A phenylalanine on one strand of the carbon storage regulator from Zooshikella lay where the CDR2 and CDR3 loops of a designed nanobody met. This protein, possibly just one domain of it, was the target, and the site was made up mostly of strand residues, with a loop alongside. All structures and outcomes here came from computational prediction, and none was tested experimentally.

Target sequence: MLELIVGVNKSVVIGHDVVITYIGCKLINSRKSFTFHASKNGNFYDLFSVRYGERQALFGVTMFVVRKTKSDIVCWQNATGQISIGFDAPKNIEINREEIYTKKYGKKVA

Starting nanobody: DVQLVESGGGSVQAGGSLRLSCAASGKTFSIETMGWFRQAPGKEREGVAAGYVDFNHFYYADSVKGRFTVSLDNAENTVYLQMNSLKPEDTALYYCAAAKKDLKDPLRVSALDYWGQGTQVTVSS

The predicted pose of the binder on its target:
Amino acid sequence: MLELIVGVNKSVVIGHDVVITYIGCKLINSRKSFTFHASKNGNFYDLFSVRYGERQALFGVTMFVVRKTKSDIVCWQNATGQISIGFDAPKNIEINREEIYTKKYGKKVA
Amino acid sequence: DVQLVESGGGSVQAGGSLRLSCAASGKTFSIETMGWFRQAPGKEREGVAAGYVDFNHFYYADSVKGRFTVSLDNAENTVYLQMNSLKPEDTALYYCAAAKKDLKDPLRVSALDYWGQGTQVTVSS
């Protein structure tokens, strides 16, 4: 399992062609709902949300938002906070924050 | 039940700037996707910049990235398009459009429910 800290409007690259962007969060029925946008090969693929305890399967990995006991995530329009995203992935699938991917491969994701 | 009115169009020389405004009225509380679209003479209408108003998150066509910026004024129910470094190929009728849900592809013309009448932008060389 891999855990990454990701800010609003920041992205994680799965493999070499999937980008997951953290859009923000809302309160729905007094529960925090975290919204993500996925693209594949530069094309819009999906828009989805998860709550704490929910697991989202996509592109051969499982992702979820990790609840931290000492953090309070602010869910506003124009939110600026960070969240911790957990990934369960096969060993052959790399997962990198977008800025790390760019440094590692010397180019932007496709 | 939602009306969109664009303004701010005009003529400008290449390299110039314009700011378009889109005022929304009616049942605006239900709008989750908004954006800007354009149609040049003889071309299909295309997405320019659109996204999620409730998250203040917007996507841009490759041809305008770094030059155009969307901003919101929720108090005035208004969406702006700041257009910098304008080029003759930006000449088009610019439309504001909206949808009642967050769309997976906000730049896709067929997904939008509400449209304004458009405002003309003309960029001379």

Residues are numbered sequentially along each chain, not by an antibody scheme. The phenylalanine was the target's Phe44, contacted by the binder's Tyr59 in CDR2 and Asp105, Pro106 and Leu107 in CDR3. Elsewhere in CDR2, Tyr52 leaned on the target's Leu47, Asp54 paired with its Lys26, Phe55 covered the strand leading to that lysine, and His57 reached its Asn9. Every replacement was made in the binder, and each design was built from and compared with the reference, meaning the best design up to that point.

Asn56Ser + Asp105Arg scored far below the starting design. Asn56 in CDR2 had made no consistent contact, while Asp105 had rested against the target's Phe44. The variant could not be placed confidently on the target. A long, positive arginine may have fitted poorly where a short acid had been, although the serine could also have contributed.

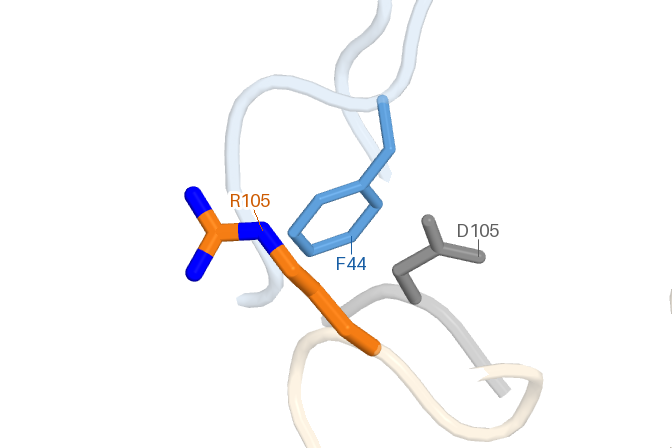
Asp105Arg beside the target's Phe44, with the old side chain in gray, the new one in orange and target residues in blue. Dashes in these pictures mark polar contacts in a single prediction; the text follows the consensus of the predictions, so the two can differ.

Asp105Glu on its own greatly reduced predicted binding, and no reliable complex emerged. Glutamate keeps the negative charge and adds just one methylene group. The position next to the target's Phe44 therefore seemed sensitive to side-chain length, with charge alone not enough to preserve the fit.

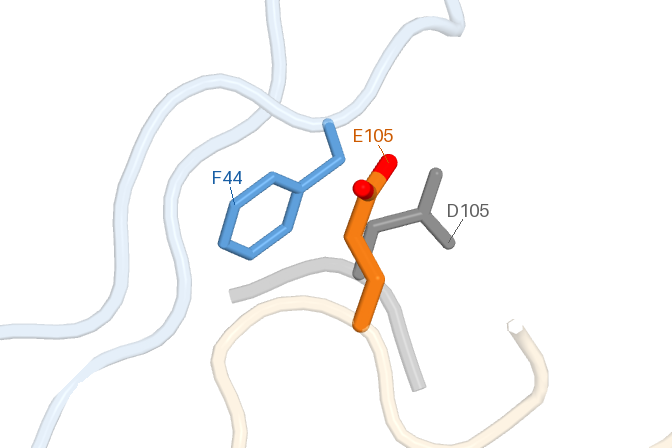
Asp105Glu next to the target's Phe44.

Lys104Arg + Pro106Gly was computed to be highly unfavorable. In CDR3, Lys104 had lain against the target's Asp46 and hydrogen-bonded through its backbone to the target's His37, and Pro106 had touched Phe44. The variant's binding mode was uncertain. Arginine keeps the charge, whereas glycine removes a ring and frees the backbone, so a looser loop was a plausible but unproven cause.

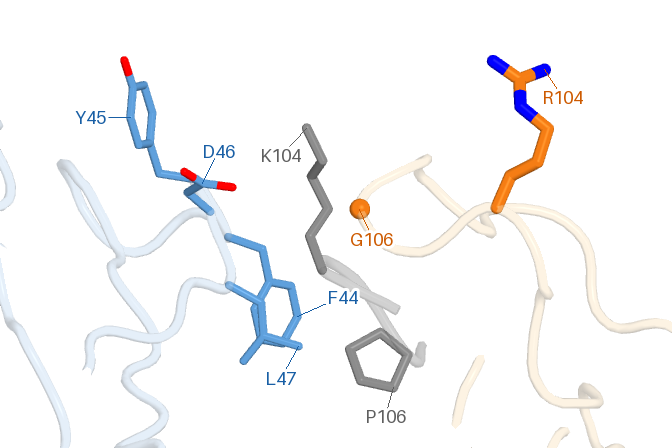
Lys104Arg + Pro106Gly, laid onto the earlier design's pose, with the target's Phe44, Tyr45, Asp46 and Leu47.

Leu103Ala + Pro106Leu was expected to reduce affinity sharply, and it too gave no dependable pose. Leu103 in CDR3 had only grazed the target's Leu47. Leucine at 106 could offer the target's Phe44 a hydrophobic surface, but not proline's backbone restraint. That again pointed toward the proline, without clearing the alanine.

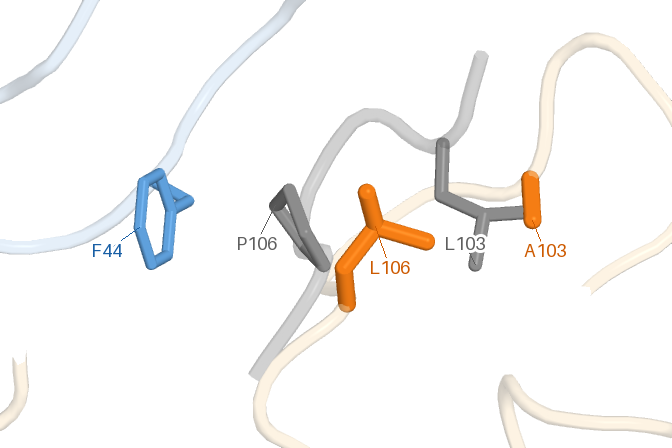
Leu103Ala + Pro106Leu near the target's Phe44, superimposed on the earlier design's pose.

Tyr59Trp + Lys104Val was predicted to be very harmful. Tyr59 had hydrogen-bonded to the target's His37 while lying against both that residue and Phe44. Tryptophan is bulkier and lacks the hydroxyl, and a branched valine might disturb the backbone bond from position 104 to the same histidine. With no trustworthy complex to inspect, the two effects could not be separated.

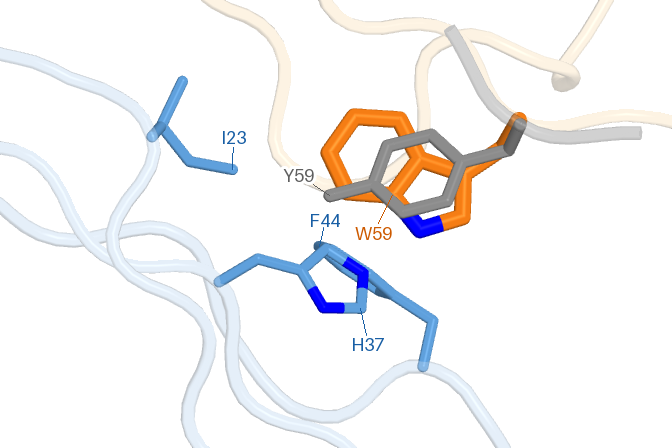
Tyr59Trp with the target's Ile23, His37 and Phe44.

With Asp105Ala + Pro106Phe, predicted binding fell steeply and the nanobody had no well-defined placement. Both original residues had touched the target's Phe44. Adding an aromatic partner for that ring might look attractive, but here it came at the cost of the proline and of a polar group at 105, either of which may have shaped the loop.

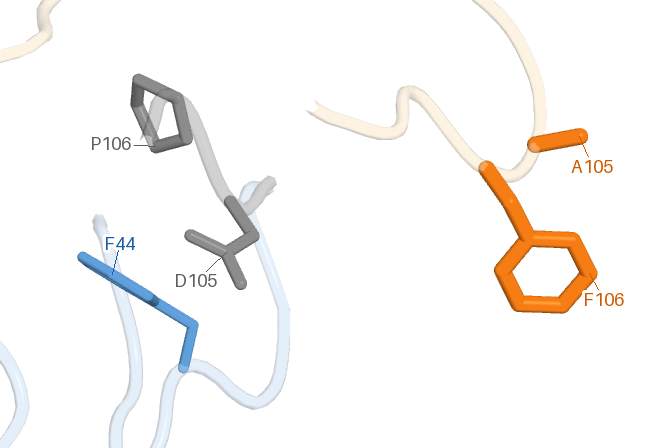
Asp105Ala + Pro106Phe by the target's Phe44, shown on the earlier design's pose.

Lys104Asn scored far below the reference, which was still the starting design. The lysine's contacts with the target's His37 and Asp46 gave way to an uncertain pose. Losing a positive charge beside that aspartate may have mattered in this version of the loop, but there were no reliable new contacts to confirm it.

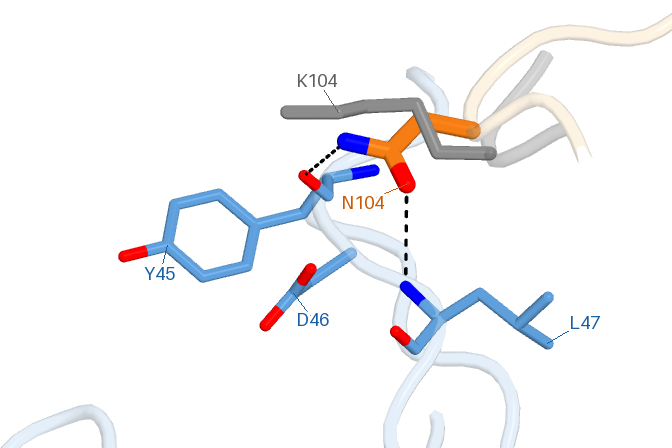
Lys104Asn alongside the target's Tyr45, Asp46 and Leu47.

Asp102Leu + Asp105Asn improved predicted binding and became the new reference. Asp102 in CDR3 had only brushed the target's Lys26 and Leu47, whereas leucine settled against Leu47, a natural hydrophobic partner. Asn105 kept the contact with the target's Phe44, preserving aspartate's size without its charge. Better nonpolar contact and fewer acids near hydrophobic surface could both have helped, and neither replacement was tested alone.

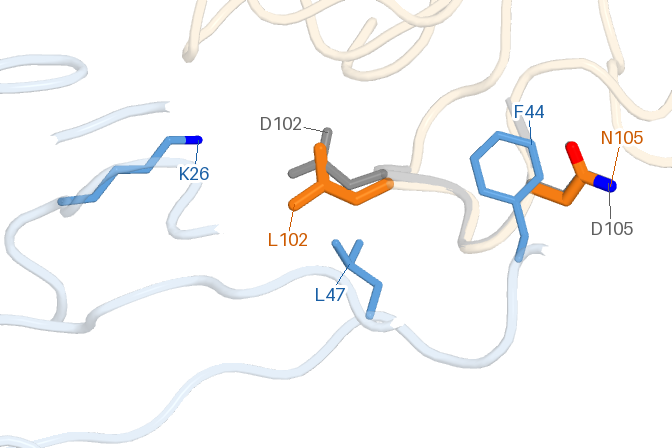
Asp102Leu + Asp105Asn with the target's Lys26, Phe44 and Leu47.

Tyr59His was computed to be unfavorable. Histidine still touched the target's His37 and Phe44 but lost the hydrogen bond to His37, probably because it could not reach as far as the tyrosine hydroxyl. The binder's Lys104 gained a salt bridge with the target's Asp46 yet lost its backbone bond to His37, and the binder's His57 no longer packed against the target's Asn9. Tyrosine thus appeared to help position both loops.

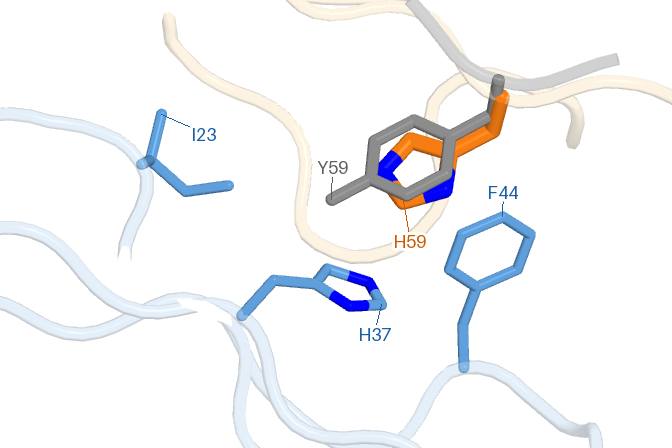
Tyr59His among the target's Ile23, His37 and Phe44.

Asp54Asn + Leu103Asp was expected to reduce affinity severely, and the complex could not be modelled with confidence. Asp54 had lain against the target's Lys26 and formed a salt bridge with it, which neutral asparagine cannot do. At 103, a charge replaced a leucine at the fringe of the target's hydrophobic Leu47. Either change could have been responsible.

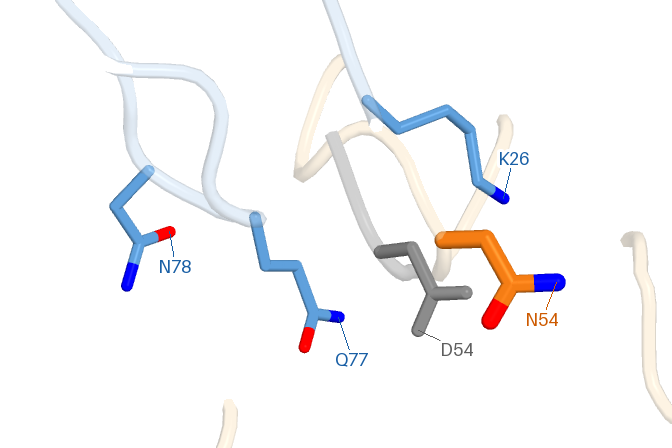
Asp54Asn near the target's Lys26, Gln77 and Asn78.

Asp54Tyr scored above the reference and was carried forward. The salt bridge disappeared, but tyrosine stayed against the target's Lys26 and extended to Gln77 in the neighboring target loop. An aromatic ring can lie along the hydrocarbon part of a lysine, and this broader contact apparently more than repaid the lost charge pair.

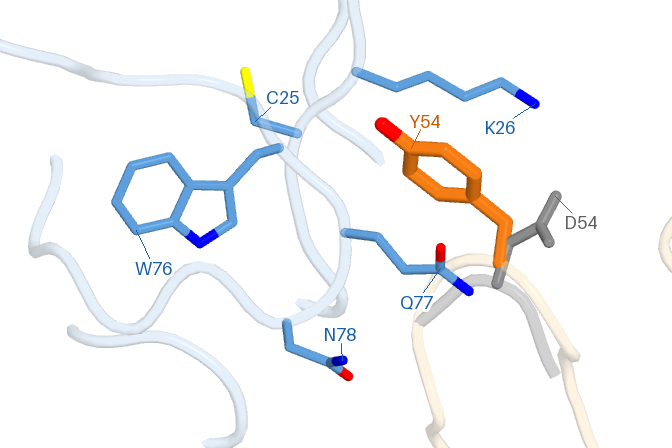
Asp54Tyr with the target's Cys25, Lys26, Trp76, Gln77 and Asn78.

Lys104Asn, now made alongside Tyr54, Leu102 and Asn105, left predicted binding essentially unchanged and was not kept. Asparagine retained the backbone bond to the target's His37 and the contact with Asp46, and added hydrogen bonds to the backbone of the target's Tyr45 and Asp46. These may have roughly offset whatever lysine had supplied. A replacement predicted to be very harmful in the starting design was thus harmless in this one.

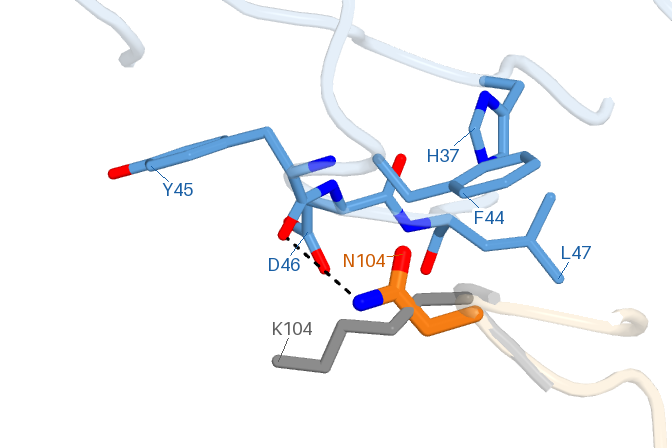
Lys104Asn with the target's His37, Phe44, Tyr45, Asp46 and Leu47.

Tyr54Glu + Arg108Pro was predicted to be highly harmful and yielded no credible pose. Glutamate could in principle pair with the target's Lys26, but it gave up the ring that had spanned Lys26 and Gln77. Arg108 had no stable contact with the target, though a proline there could have bent CDR3, so the loss could not be assigned to position 54 alone.

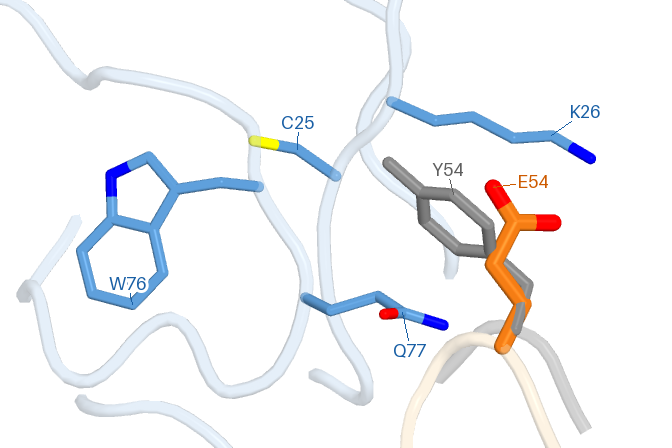
Tyr54Glu beside the target's Cys25, Lys26, Trp76 and Gln77.

Predicted binding was also greatly reduced by Tyr54Glu + His57Ser, again without a settled binding mode. His57 had hydrogen-bonded to the target's Asn9 and lain against Asn9 and Ile23, and serine was probably too short to do the same. With the tyrosine gone as well, CDR2 had given up rings on both sides of Phe55.

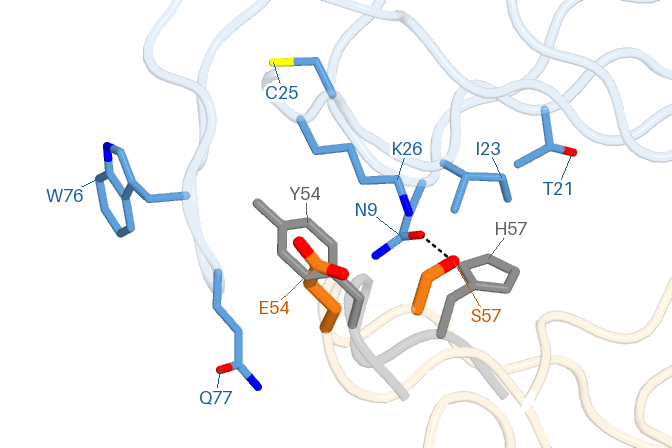
Tyr54Glu + His57Ser with the target's Asn9, Ile23, Lys26 and Gln77 among the residues drawn.

Lys104Asn + Val109Thr was expected to enhance affinity and became the reference. Asn104 kept the contacts lysine had made, added a further hydrogen bond to the target's His37, and bonded to the backbone of the target's Tyr45, Asp46 and Leu47. The binder's Tyr52 also gained a bond to His37, while its Leu107 left Phe44. Since Lys104Asn alone had been neutral on the same reference, the threonine seemed to tip the balance. Neither valine nor threonine at 109 made steady contact with the target, so any effect was presumably indirect, perhaps through the shape of CDR3.

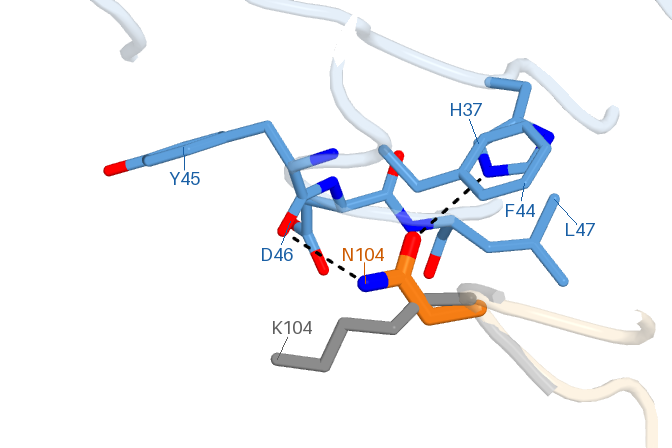
Lys104Asn against the target's His37, Phe44, Tyr45, Asp46 and Leu47.

Tyr54Gln + Leu102Phe scored far below this reference, and its placement was unreliable. By now Tyr54 touched the target's Lys26, Trp76 and Gln77 and hydrogen-bonded to the backbone of Gln77. Glutamine can form hydrogen bonds but has no ring face, and phenylalanine may have been too bulky for the spot beside the target's Leu47. Their separate costs were unknown.

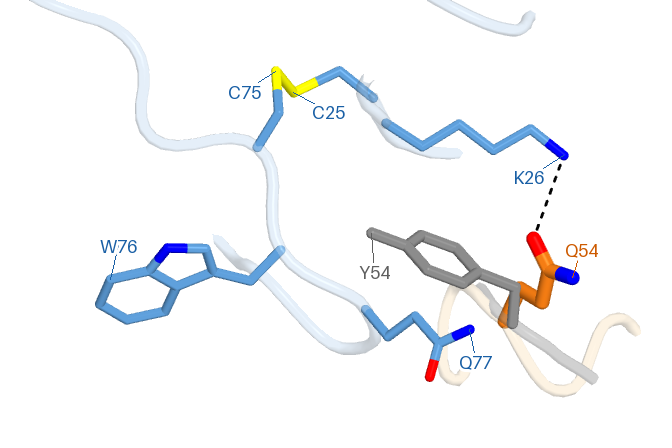
Tyr54Gln with the target's Cys25, Lys26, Cys75, Trp76 and Gln77.

Glu32Asp + Leu102Ala was computed to be strongly unfavorable. Glu32 in CDR1 had formed a salt bridge with the target's Lys26 in the reference, but the shorter aspartate made no lasting contact, and alanine scarcely reached the target's Leu47. The binder's Tyr52 and Asn104 each lost a hydrogen bond to the target's His37, and Asn104 lost its bond to the backbone of Tyr45, although the binder's Leu107 returned to Phe44. Shortening the two side chains together seemed to loosen the surrounding network.

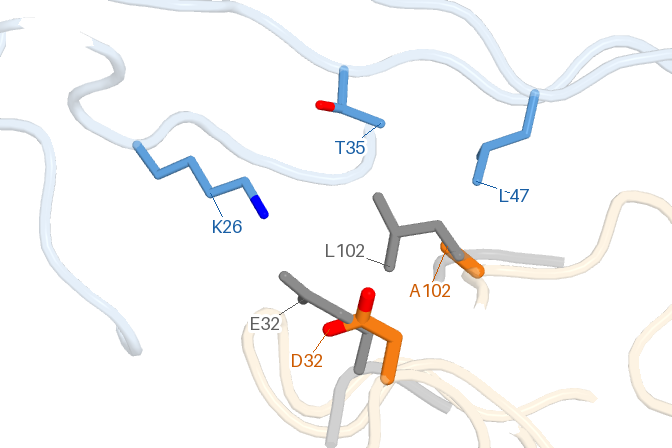
Glu32Asp + Leu102Ala with the target's Lys26, Thr35 and Leu47.

Tyr54Asn alone reduced predicted binding by a wide margin. Asparagine only skimmed the target's Lys26 and Gln77, losing the contact with Trp76 and the bond to the Gln77 backbone. This isolated the value of the tyrosine, and suggested that a small neutral amide supplied neither its reach nor the charge pairing of the original aspartate.

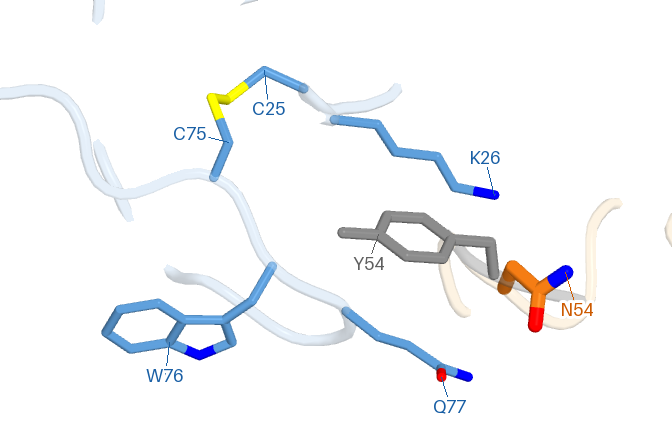
Tyr54Asn near the target's Cys25, Lys26, Cys75, Trp76 and Gln77.

Phe55Ile was predicted to be very harmful, leaving no convincing complex. Phe55 had stretched over the target's Ile23, Gly24, Cys25, Lys26 and Thr35. Because glycine has no side chain, it leaves room for a flat ring to lie close to the strand. Isoleucine is hydrophobic too, but its branched shape probably could not cover that surface.

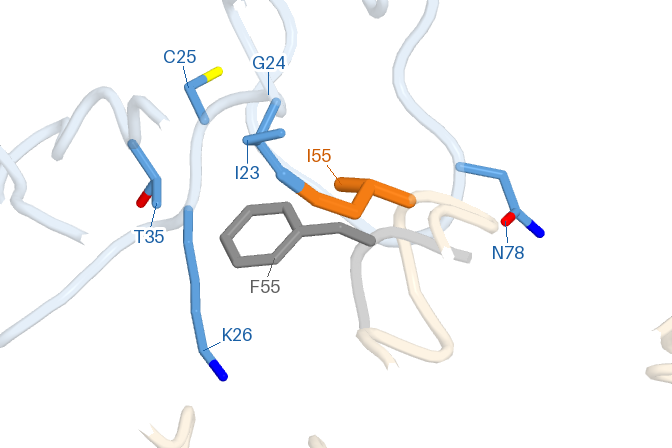
Phe55Ile with the target's Ile23, Gly24, Cys25, Lys26, Thr35 and Asn78.

The best design overall carried Asp54Tyr + Asp102Leu + Lys104Asn + Asp105Asn + Val109Thr. It scored far above the starting nanobody, and its interface was predicted with confidence.

Final nanobody: DVQLVESGGGSVQAGGSLRLSCAASGKTFSIETMGWFRQAPGKEREGVAAGYVYFNHFYYADSVKGRFTVSLDNAENTVYLQMNSLKPEDTALYYCAAAKKLLNNPLRTSALDYWGQGTQVTVSS

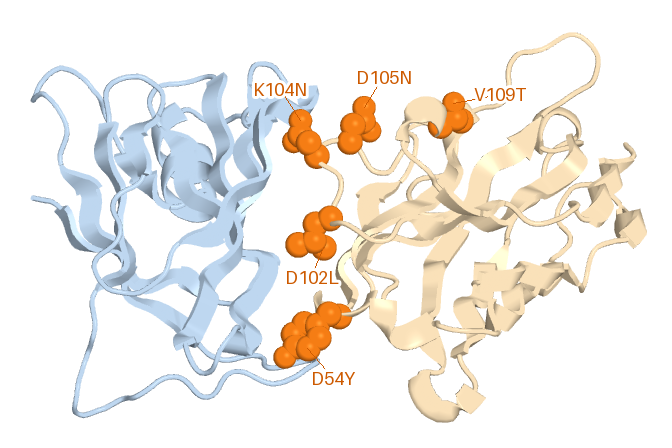
The whole final complex, with the target in pale blue, the binder in pale orange and the side chains that differ from the start as orange spheres.

For this target, the predictions favored a ring-rich CDR2. They preferred phenylalanine at binder position 55 over the target strand around Gly24, and tyrosine at 54 reaching from the target's Lys26 to its Trp76 and Gln77, with the binder's Glu32 supplying the salt bridge to that lysine. The target's His37 was a hub for hydrogen bonds from the binder's Tyr52, Tyr59 and Asn104. The binder's His57 stayed against the target's Asn9 and Ile23, though it was never replaced alone.

In CDR3, the predictions favored leucine at 102 against the target's Leu47, and a short asparagine at 105 followed by proline at 106 against its Phe44. Asparagine at 104 bonded to the target backbone from Tyr45 to Leu47, but paid off only in the improved design and together with Thr109. They argued against a longer side chain at 105, a small neutral amide at 54, isoleucine at 55 and histidine at 59. Replacing Pro106 or Leu103, resizing Leu102 and shortening Glu32 also looked risky, although that evidence came only from paired replacements.